Client: My target is a pathogenicity island protein from Mammaliicoccus, possibly a single domain of it: MKNELFEIVNLKDDMEILQEKFDDLIQSNQWLIEEHFCSDRLKSKDEMMKHGIGYYEQRIRLTQSQKLLEVYQKEMDELIFKLDSELNKLHEEGAEND

My starting design is an 86-residue minibinder: MLERVIKRAESELRLNKELYEASPGDSRLRAELAAEIEAIASALSAFQAYRDAGGRDRRLEERIVEEASAEIASPDLRAAIQELVN

Predicted complex (target, then binder):
């Protein structure tokens, strides 16, 4: 029981770190929106040209954002698996003590 | 003013480090990320030193922004830094 409890506390700490990673990524995407997608529509040739000049940076930032989302999803899956394992150990210990 | 620059630089630094860790085996990308991490960390250190010294000199602030921008590869980050100085 004490070992499982320590592991569950460590998992909670790891989940909080992962949450901070999502917060950073959300903030980065908000800056991308503000910097390159702040207008409802591109109306003038100058607006269209400026947006086109920024295409390479936009593509890189979106690609990196997608990459990090995939990594963070995998991290979340791993934490859920470990948590389920610790909870199963506690359930088995409770059944044995009956 | 500099608090917003510092916040942006801190966030970009963390994201570049995350990307570095997420890219094992891609040596070209890791080298590019490592150079960018070093550039952002150096700029961040300069911004924090200027802030901690009570940074009110507009000419010194402008020089710090120019020097910090010199090694940063990201055009968006350089533009954000320059816009925040204004």
């Amino acid at each position: 029981m004490k070992n499982e409890l320590f592991e569950i506390v460590n998992l909670k700490d790891d989940m909080e770190i992962l949450q901070e990673k999502f917060d950073d990524l959300i903030q980065s995407n908000q800056w991308l929106i503000e910097e390159h997608f702040c207008s409802d529509r591109l109306k003038s040739k100058d607006e269209m040209m400026k947006h086109g000049i920024g295409y390479y940076e936009q593509r890189i930032r979106l690609t990196q954002s997608q990459k990090l989302l995939e990594v963070y999803q995998k991290e979340m899956d791993e934490l859920i698996f470990k948590l389920d394992s610790e909870l199963n150990k506690l359930h088995e210990e409770g059944a044995e003590n009956d | 003013m500099l608090e917003r620059v510092i916040k942006r630089a801190e966030s970009e630094l963390r994201l570049n480090k995350e990307l570095y860790e997420a890219s094992p085996g891609d040596s070209r990308l890791r080298a590019e990320l490592a150079a960018e991490i070093e550039a952002i960390a150096s700029a961040l250190s300069a911004f924090q030193a200027y802030r901690d010294a009570g940074g009110r000199d507009r000419r010194l602030e402008e020089r710090i922004v120019e020097e910090a921008s010199a090694e940063i590869a990201s055009p968006d980050l350089r533009a954000a830094i320059q816009e925040l100085v204004n």

Where do they meet?

Consultant: On the target's helices, from Lys21 to His36 and from Glu57 to Tyr72. The binder lays its first helix, from Arg8 to Ala22, across this surface, while its Ser74 and Asp76 reach the region around target Glu57. All structures and binding effects here are predictions, not experimental findings.

Client: As a first step, what happens to affinity when Arg14→Phe + Leu15→Val is introduced into the binder?

Consultant: Predicted affinity falls sharply. Both original residues rest against target Asp24, with Arg14 forming a salt bridge, and the variant cannot be placed reliably. Losing that charge pair may contribute. The start remains the incumbent, the best design so far, on which each step builds.

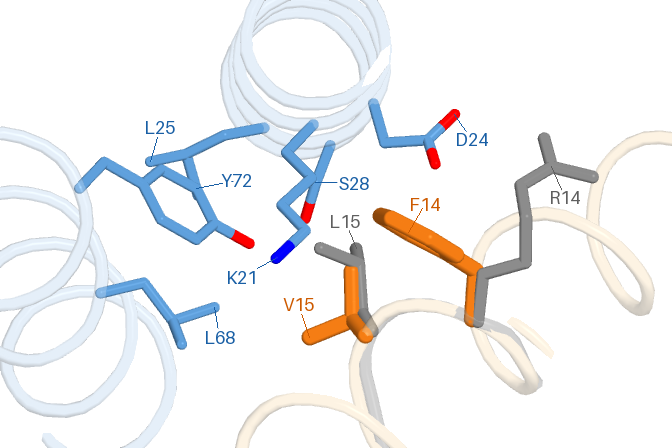
Arg14→Phe + Leu15→Val overlaid on the earlier pose, with old side chains gray, new ones orange, and target residues, including Asp24 and Leu25, blue. These views use one predicted model apiece and draw its polar contacts as dashes; some don't hold up in repeat predictions, and the text doesn't count them.

Client: In which direction does Ser11→Arg + Leu15→Met shift affinity?

Consultant: Steeply downward, by prediction. Binder Ser11 lies against target Trp31, and binder Leu15 against target Asp24. With longer side chains there, no dependable arrangement emerges, so crowding is only a guess.

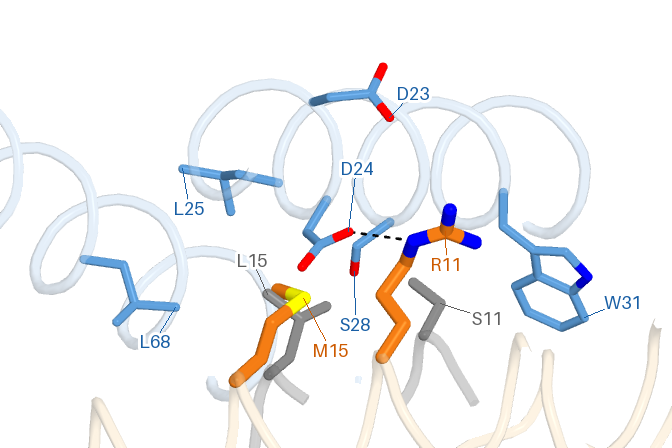
Ser11→Arg + Leu15→Met near target Asp24, Ser28 and Trp31.

Client: What is the net effect of Glu18→His + Leu29→Tyr?

Consultant: A predicted gain in binding, making this the incumbent. His18 gives up glutamate's salt bridge to target Lys21 but still leans on it, and adds packing and a hydrogen bond with target Tyr72. On the binder's second helix, Tyr29 hydrogen-bonds to target Gln64, where leucine made no lasting contact. Binder Leu15 also moves from target Asp24 to Leu68. Neither edit can take sole credit.

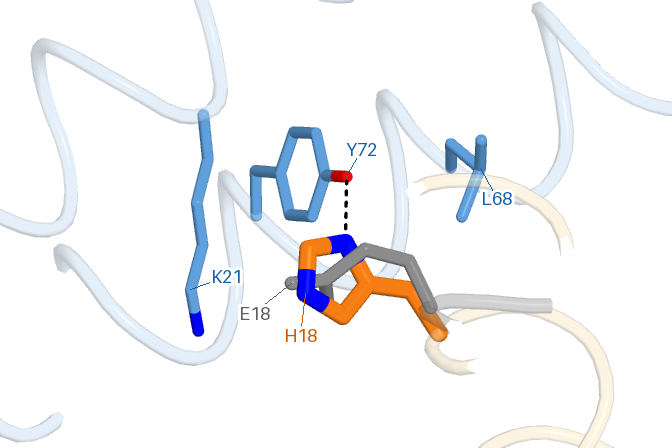
Glu18→His among target Lys21, Leu68 and Tyr72.

Client: Is the Arg8→Phe + Ser74→Tyr variant the better binder?

Consultant: No, it is predicted to be far worse. Phe8 meets target Trp31 and Gln27 but lacks arginine's salt bridge to target Glu35. In the binder's loop, Tyr74 trades a hydrogen bond with target Glu57 for contact with target Ile60, and the binder shifts. The new packing apparently cannot replace those polar links.

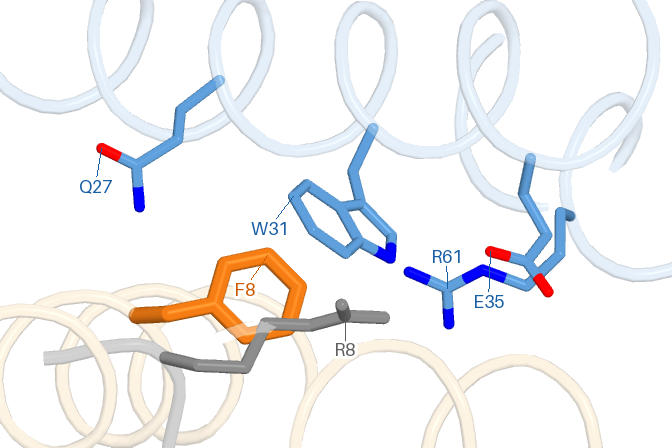
Arg8→Phe with target Gln27, Trp31, Glu35 and Arg61.

Client: What happens to binding if we go with Arg14→Asp?

Consultant: It is expected to weaken. The salt bridge to target Asp24 gives way to neighbouring negative charges, which probably repel. Extra packing by binder Leu15 and Ala22 does not appear to compensate.

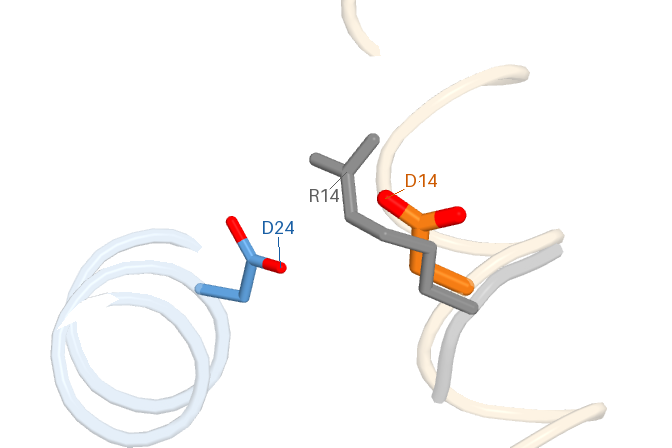
Arg14→Asp beside target Asp24.

Client: How does affinity respond to Ala22→Gln?

Consultant: Computed affinity falls. Alanine only grazes target Lys67 and Val71, whereas glutamine settles against Val71. The contacts do not explain the loss.

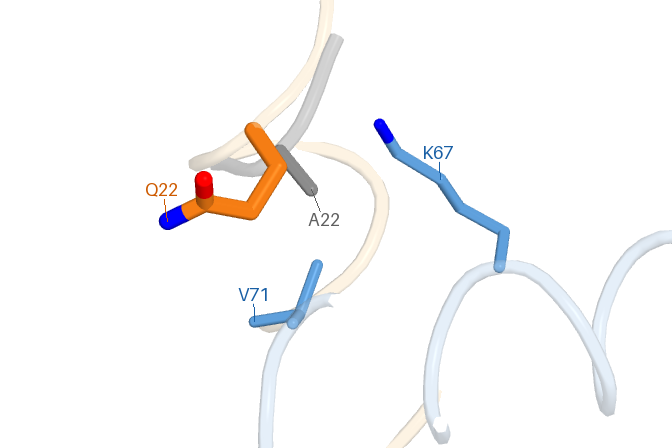
Ala22→Gln near target Lys67 and Val71.

Client: Which way does Ser11→Val move affinity?

Consultant: Strongly upward in the predictions, and this becomes the incumbent. Val11 keeps serine's contact with target Trp31 and also reaches target Asp24, which binder Leu15 touches again. A compact, branched hydrophobic group plausibly fits beside the tryptophan ring better than a small hydroxyl does.

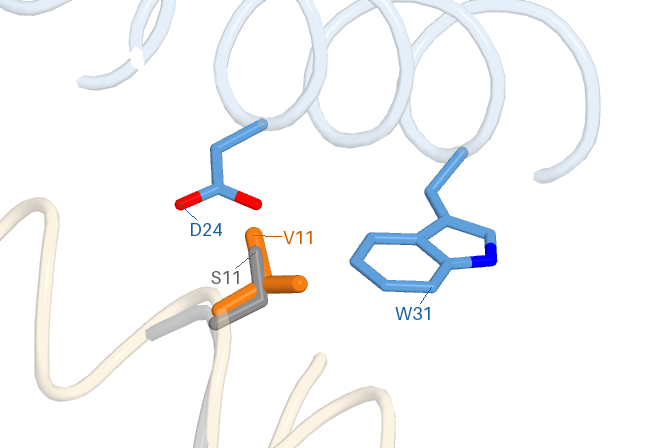
Ser11→Val with target Asp24 and Trp31.

Client: What is the net effect of altering the incumbent with Arg14→Glu + Tyr29→Met?

Consultant: A loss in modelled binding. Glu14 hardly reaches target Asp24 and cannot form arginine's salt bridge, while Met29 drops the hydrogen bond to target Gln64. Either could matter, though the first echoes Arg14→Asp.

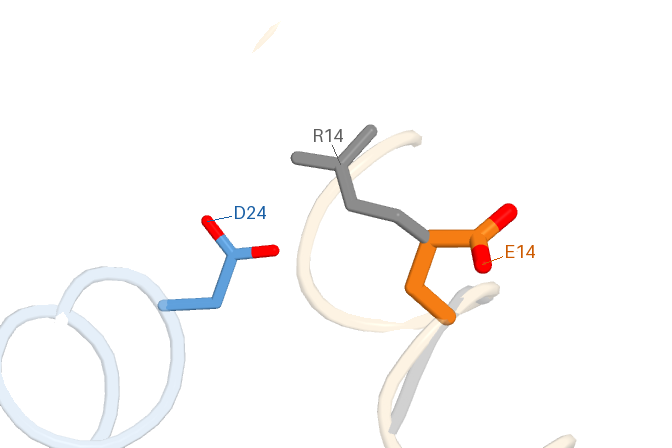
Arg14→Glu beside target Asp24.

Client: Does Arg8→Phe alone make a better binder?

Consultant: No, it is predicted to be much worse. Phenylalanine still lies against target Trp31, but the bridge to target Glu35 disappears. Neither removing a positive charge near target Arg61 nor a new hydrogen bond from binder Glu12 to target Ser28 offsets it, which suggests the bridge is important.

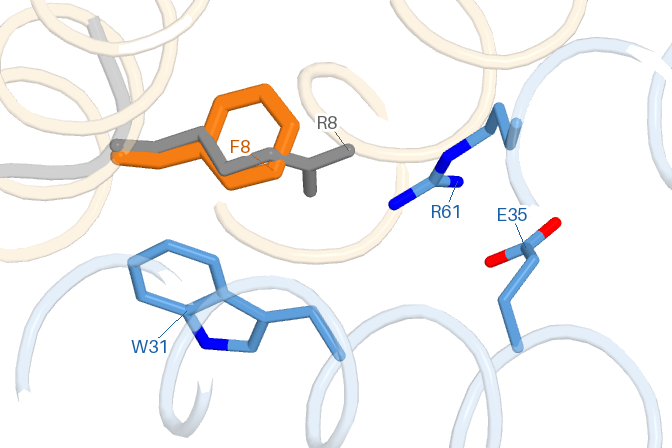
Arg8→Phe among target Trp31, Glu35 and Arg61.

Client: What if we go with Ala22→Leu + Pro75→Ala?

Consultant: Predicted binding is roughly unchanged, so the incumbent stays. Leu22 makes fuller contact with target Val71, and Ala75 replaces proline's packing against target Glu57 with a backbone hydrogen bond. However, binder His18 loses its packing with target Tyr72, as does binder Leu19 with target Lys67. Gains and losses may cancel.

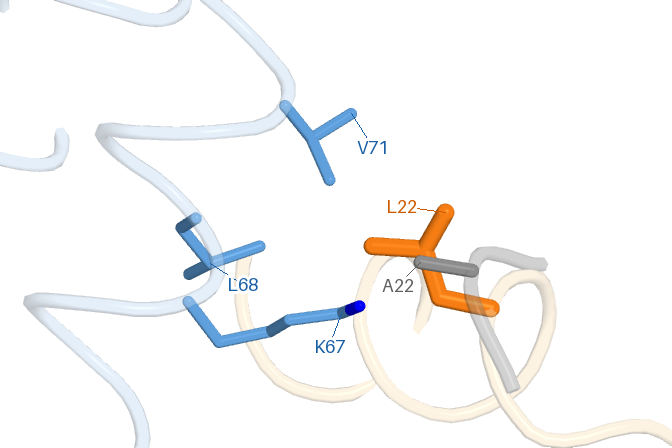
Ala22→Leu near target Lys67, Leu68 and Val71.

Client: What happens to affinity with Arg14→Tyr?

Consultant: It is predicted to fall. Tyrosine merely brushes target Asp24, and binder Asp76 loses some packing farther away. Since a neutral replacement also costs something, the positive charge itself seems useful here.

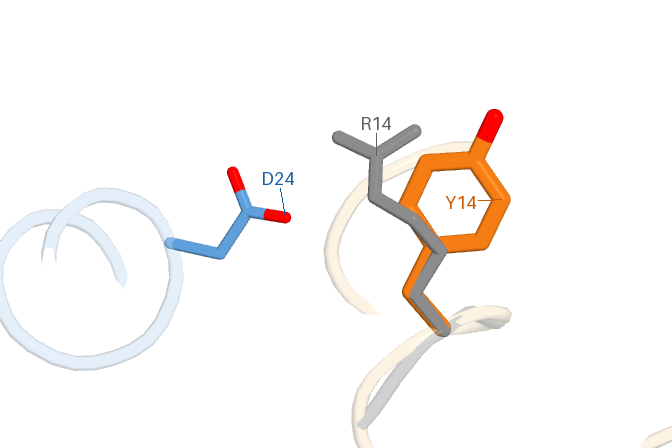
Arg14→Tyr beside target Asp24.

Client: Predict the direction for Glu12→Phe + Pro75→Ser.

Consultant: Downward; modelled affinity drops. Phe12 presses against target Trp31 and Arg61, which glutamate only skimmed, and Ser75 hydrogen-bonds to target Glu57 in place of proline's packing. Binder Asp76 stops packing against target Arg61, so the ring may disturb that region, but this step cannot separate the edits.

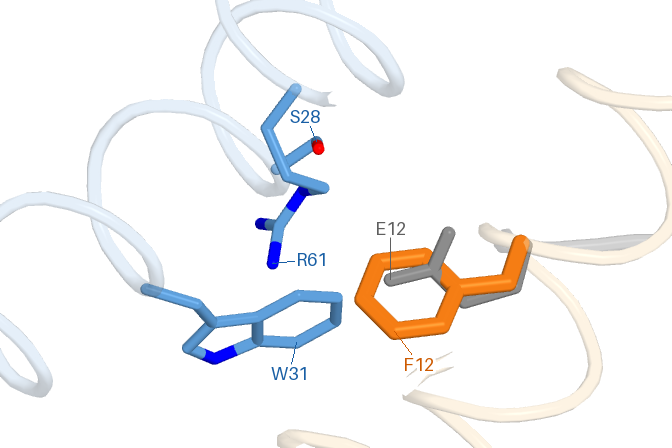
Glu12→Phe with target Ser28, Trp31 and Arg61.

Client: What is the net result of His18→Asp + Tyr29→Trp?

Consultant: No net effect is predicted, and the incumbent stands. Asp18 lets go of target Lys21 but keeps the packing and hydrogen bond with target Tyr72. Trp29 loses the bond to target Gln64, suggesting that bond is dispensable, unless the aspartate compensates.

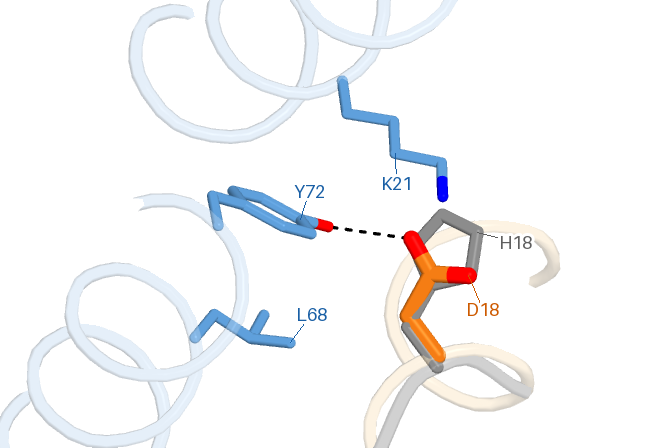
His18→Asp among target Lys21, Leu68 and Tyr72.

Client: Is Lys17→Glu + His18→Phe the better binder?

Consultant: No, it is predicted worse. Binder position 17 makes no persistent target contact with either side chain. Phe18 retains target Lys21 but loses target Tyr72, and its ring cannot supply histidine's hydrogen bond. That is a plausible cause, although the charge reversal at 17 could contribute.

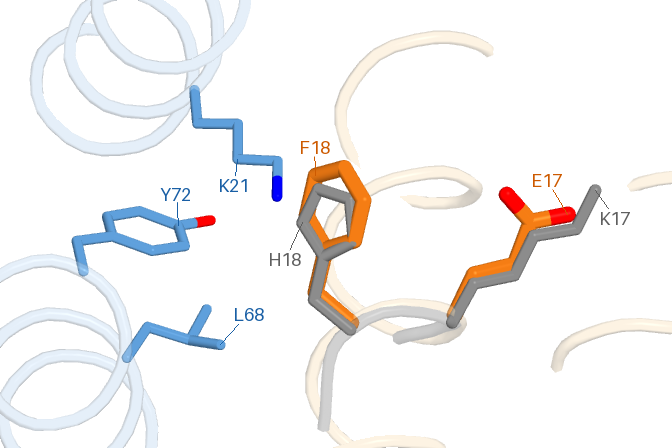
Lys17→Glu + His18→Phe with target Lys21, Leu68 and Tyr72.

Client: What happens to binding with Arg8→Leu + Tyr29→Phe?

Consultant: It is expected to get much weaker. Leu8 preserves contact with target Trp31 without bridging to Glu35, and Phe29, lacking the hydroxyl, scarcely meets target Gln64. Binder Ser74 also loses its bond to target Glu57. The result fits a need for more than hydrophobic contact at binder position 8.

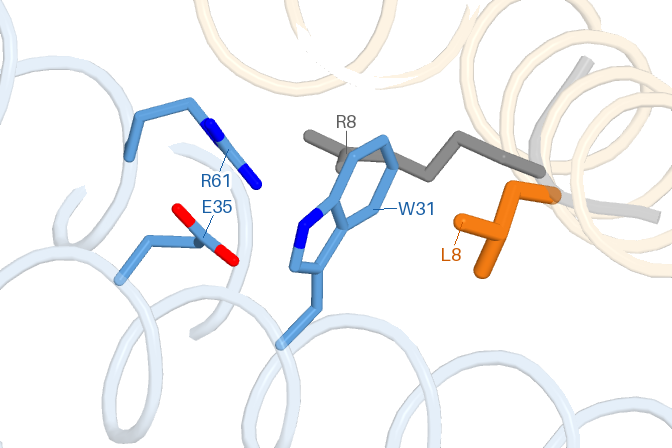
Arg8→Leu among target Trp31, Glu35 and Arg61.

Client: What does introducing Asp76→Trp do to affinity?

Consultant: Computed affinity falls steeply. On the binder's fourth helix, aspartate hydrogen-bonds to target His36 and forms a salt bridge with target Arg61. Tryptophan offers only packing against target Glu57 and Arg61, and binder Ser74 loses its hydrogen bond. Aspartate's polar links seem to outweigh its closeness to the target's acidic Glu35 and Glu57.

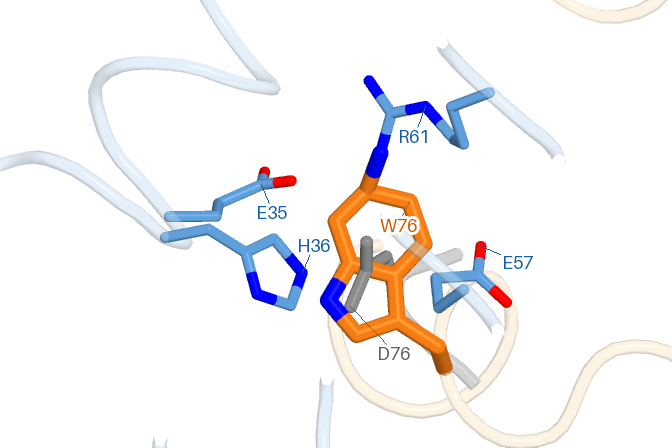
Asp76→Trp with target Glu35, His36, Glu57 and Arg61.

Client: Which way does Arg8→Val + Leu19→Tyr shift affinity?

Consultant: Far downward, by prediction, with no trustworthy placement of the binder. Valine cannot reproduce arginine's bridge to target Glu35, and tyrosine may be too bulky where leucine nestles among target Gln64, Lys67 and Leu68. Their separate effects are unknown.

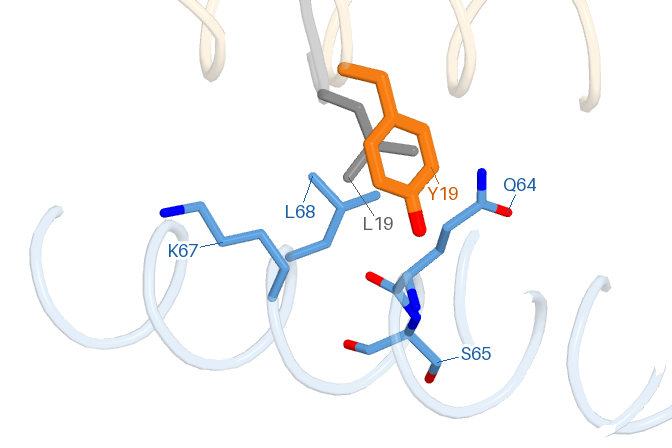
Leu19→Tyr near target Gln64, Lys67 and Leu68.

Client: What is the net effect of Pro75→Ser + Ala80→Phe?

Consultant: A gain in predicted binding, so it becomes the incumbent. Ser75 exchanges proline's packing for a hydrogen bond to target Glu57, and Phe80 lightly touches target Glu35, where alanine had no stable contact. The hydroxyl suits a carboxylate partner, but the same serine edit fared worse alongside Glu12→Phe, so credit stays with the pair.

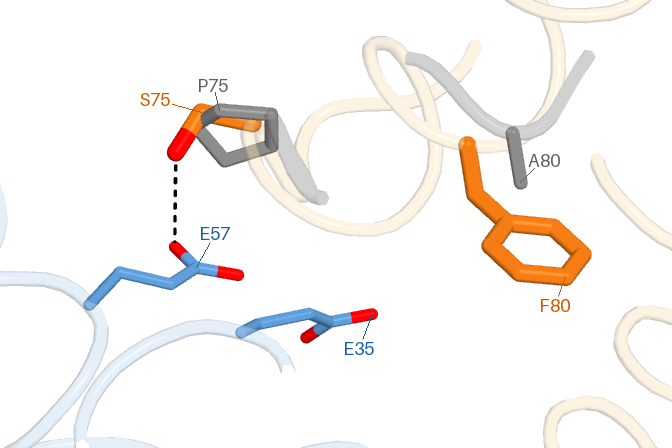
Pro75→Ser + Ala80→Phe with target Glu35 and Glu57.

Client: Does Glu12→Asp + Ser74→Ala give the better binder?

Consultant: No, it is predicted far worse. The shorter Asp12 loses glutamate's faint contacts with target Ser28, Trp31 and Arg61, and Ala74 loses the hydrogen bond to target Glu57. Binder Asp76 also stops packing against target Glu57 and Arg61. The serine may steady this region, though no step changes it alone.

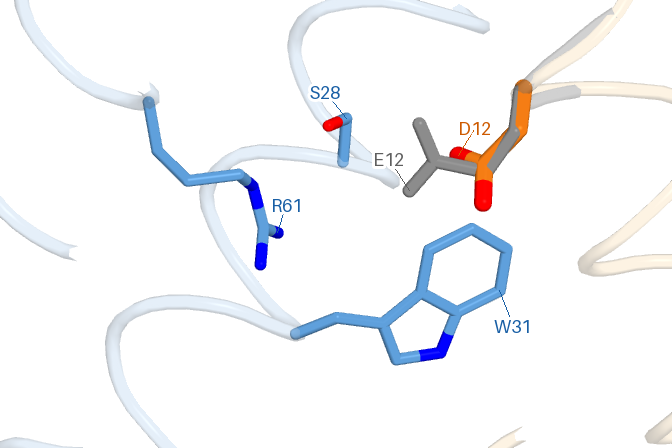
Glu12→Asp near target Ser28, Trp31 and Arg61.

Client: Which design comes out best overall?

Consultant: The one carrying Ser11→Val + Glu18→His + Leu29→Tyr + Pro75→Ser + Ala80→Phe. It is predicted to bind far better than the start, with a confidently modelled interface.

Its sequence is: MLERVIKRAEVELRLNKHLYEASPGDSRYRAELAAEIEAIASALSAFQAYRDAGGRDRRLEERIVEEASAEIASSDLRAFIQELVN

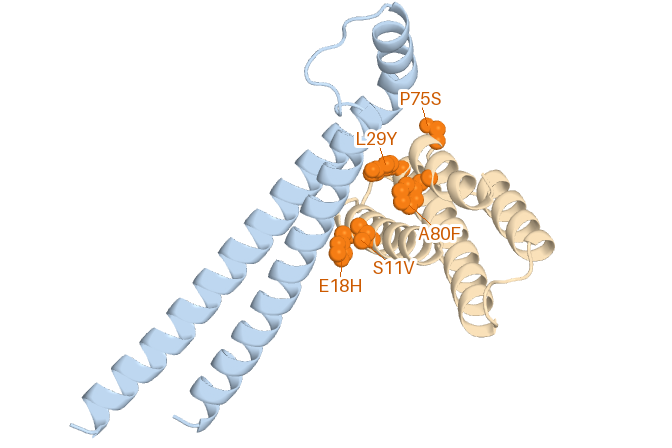
The final complex, with the target pale blue, the binder pale orange, and side chains that differ from the start as orange spheres.

Client: So what does this target want from a binder?

Consultant: The predictions favor matched charges around compact packing. On the binder's first helix, that means Arg8 for target Glu35 and Trp31, Arg14 for target Asp24, and a small hydrophobic residue, valine, at 11 beside target Trp31. Binder Leu15 and Leu19 cover target Leu68, though neither is varied alone. Binder position 18 appears to want a hydrogen-bonding partner for target Tyr72, while the case for binder Tyr29 is weaker.

Around the binder's loop and fourth helix, the predictions favor small polar side chains: Asp76 for target His36 and Arg61, and serines at 74 and 75 for target Glu57, the latter accompanied by binder Phe80. They argue against acids at binder position 14 and against trading the salt bridges at 8, 14 or 76 for aromatic or hydrophobic bulk, even when the replacement still touches the target.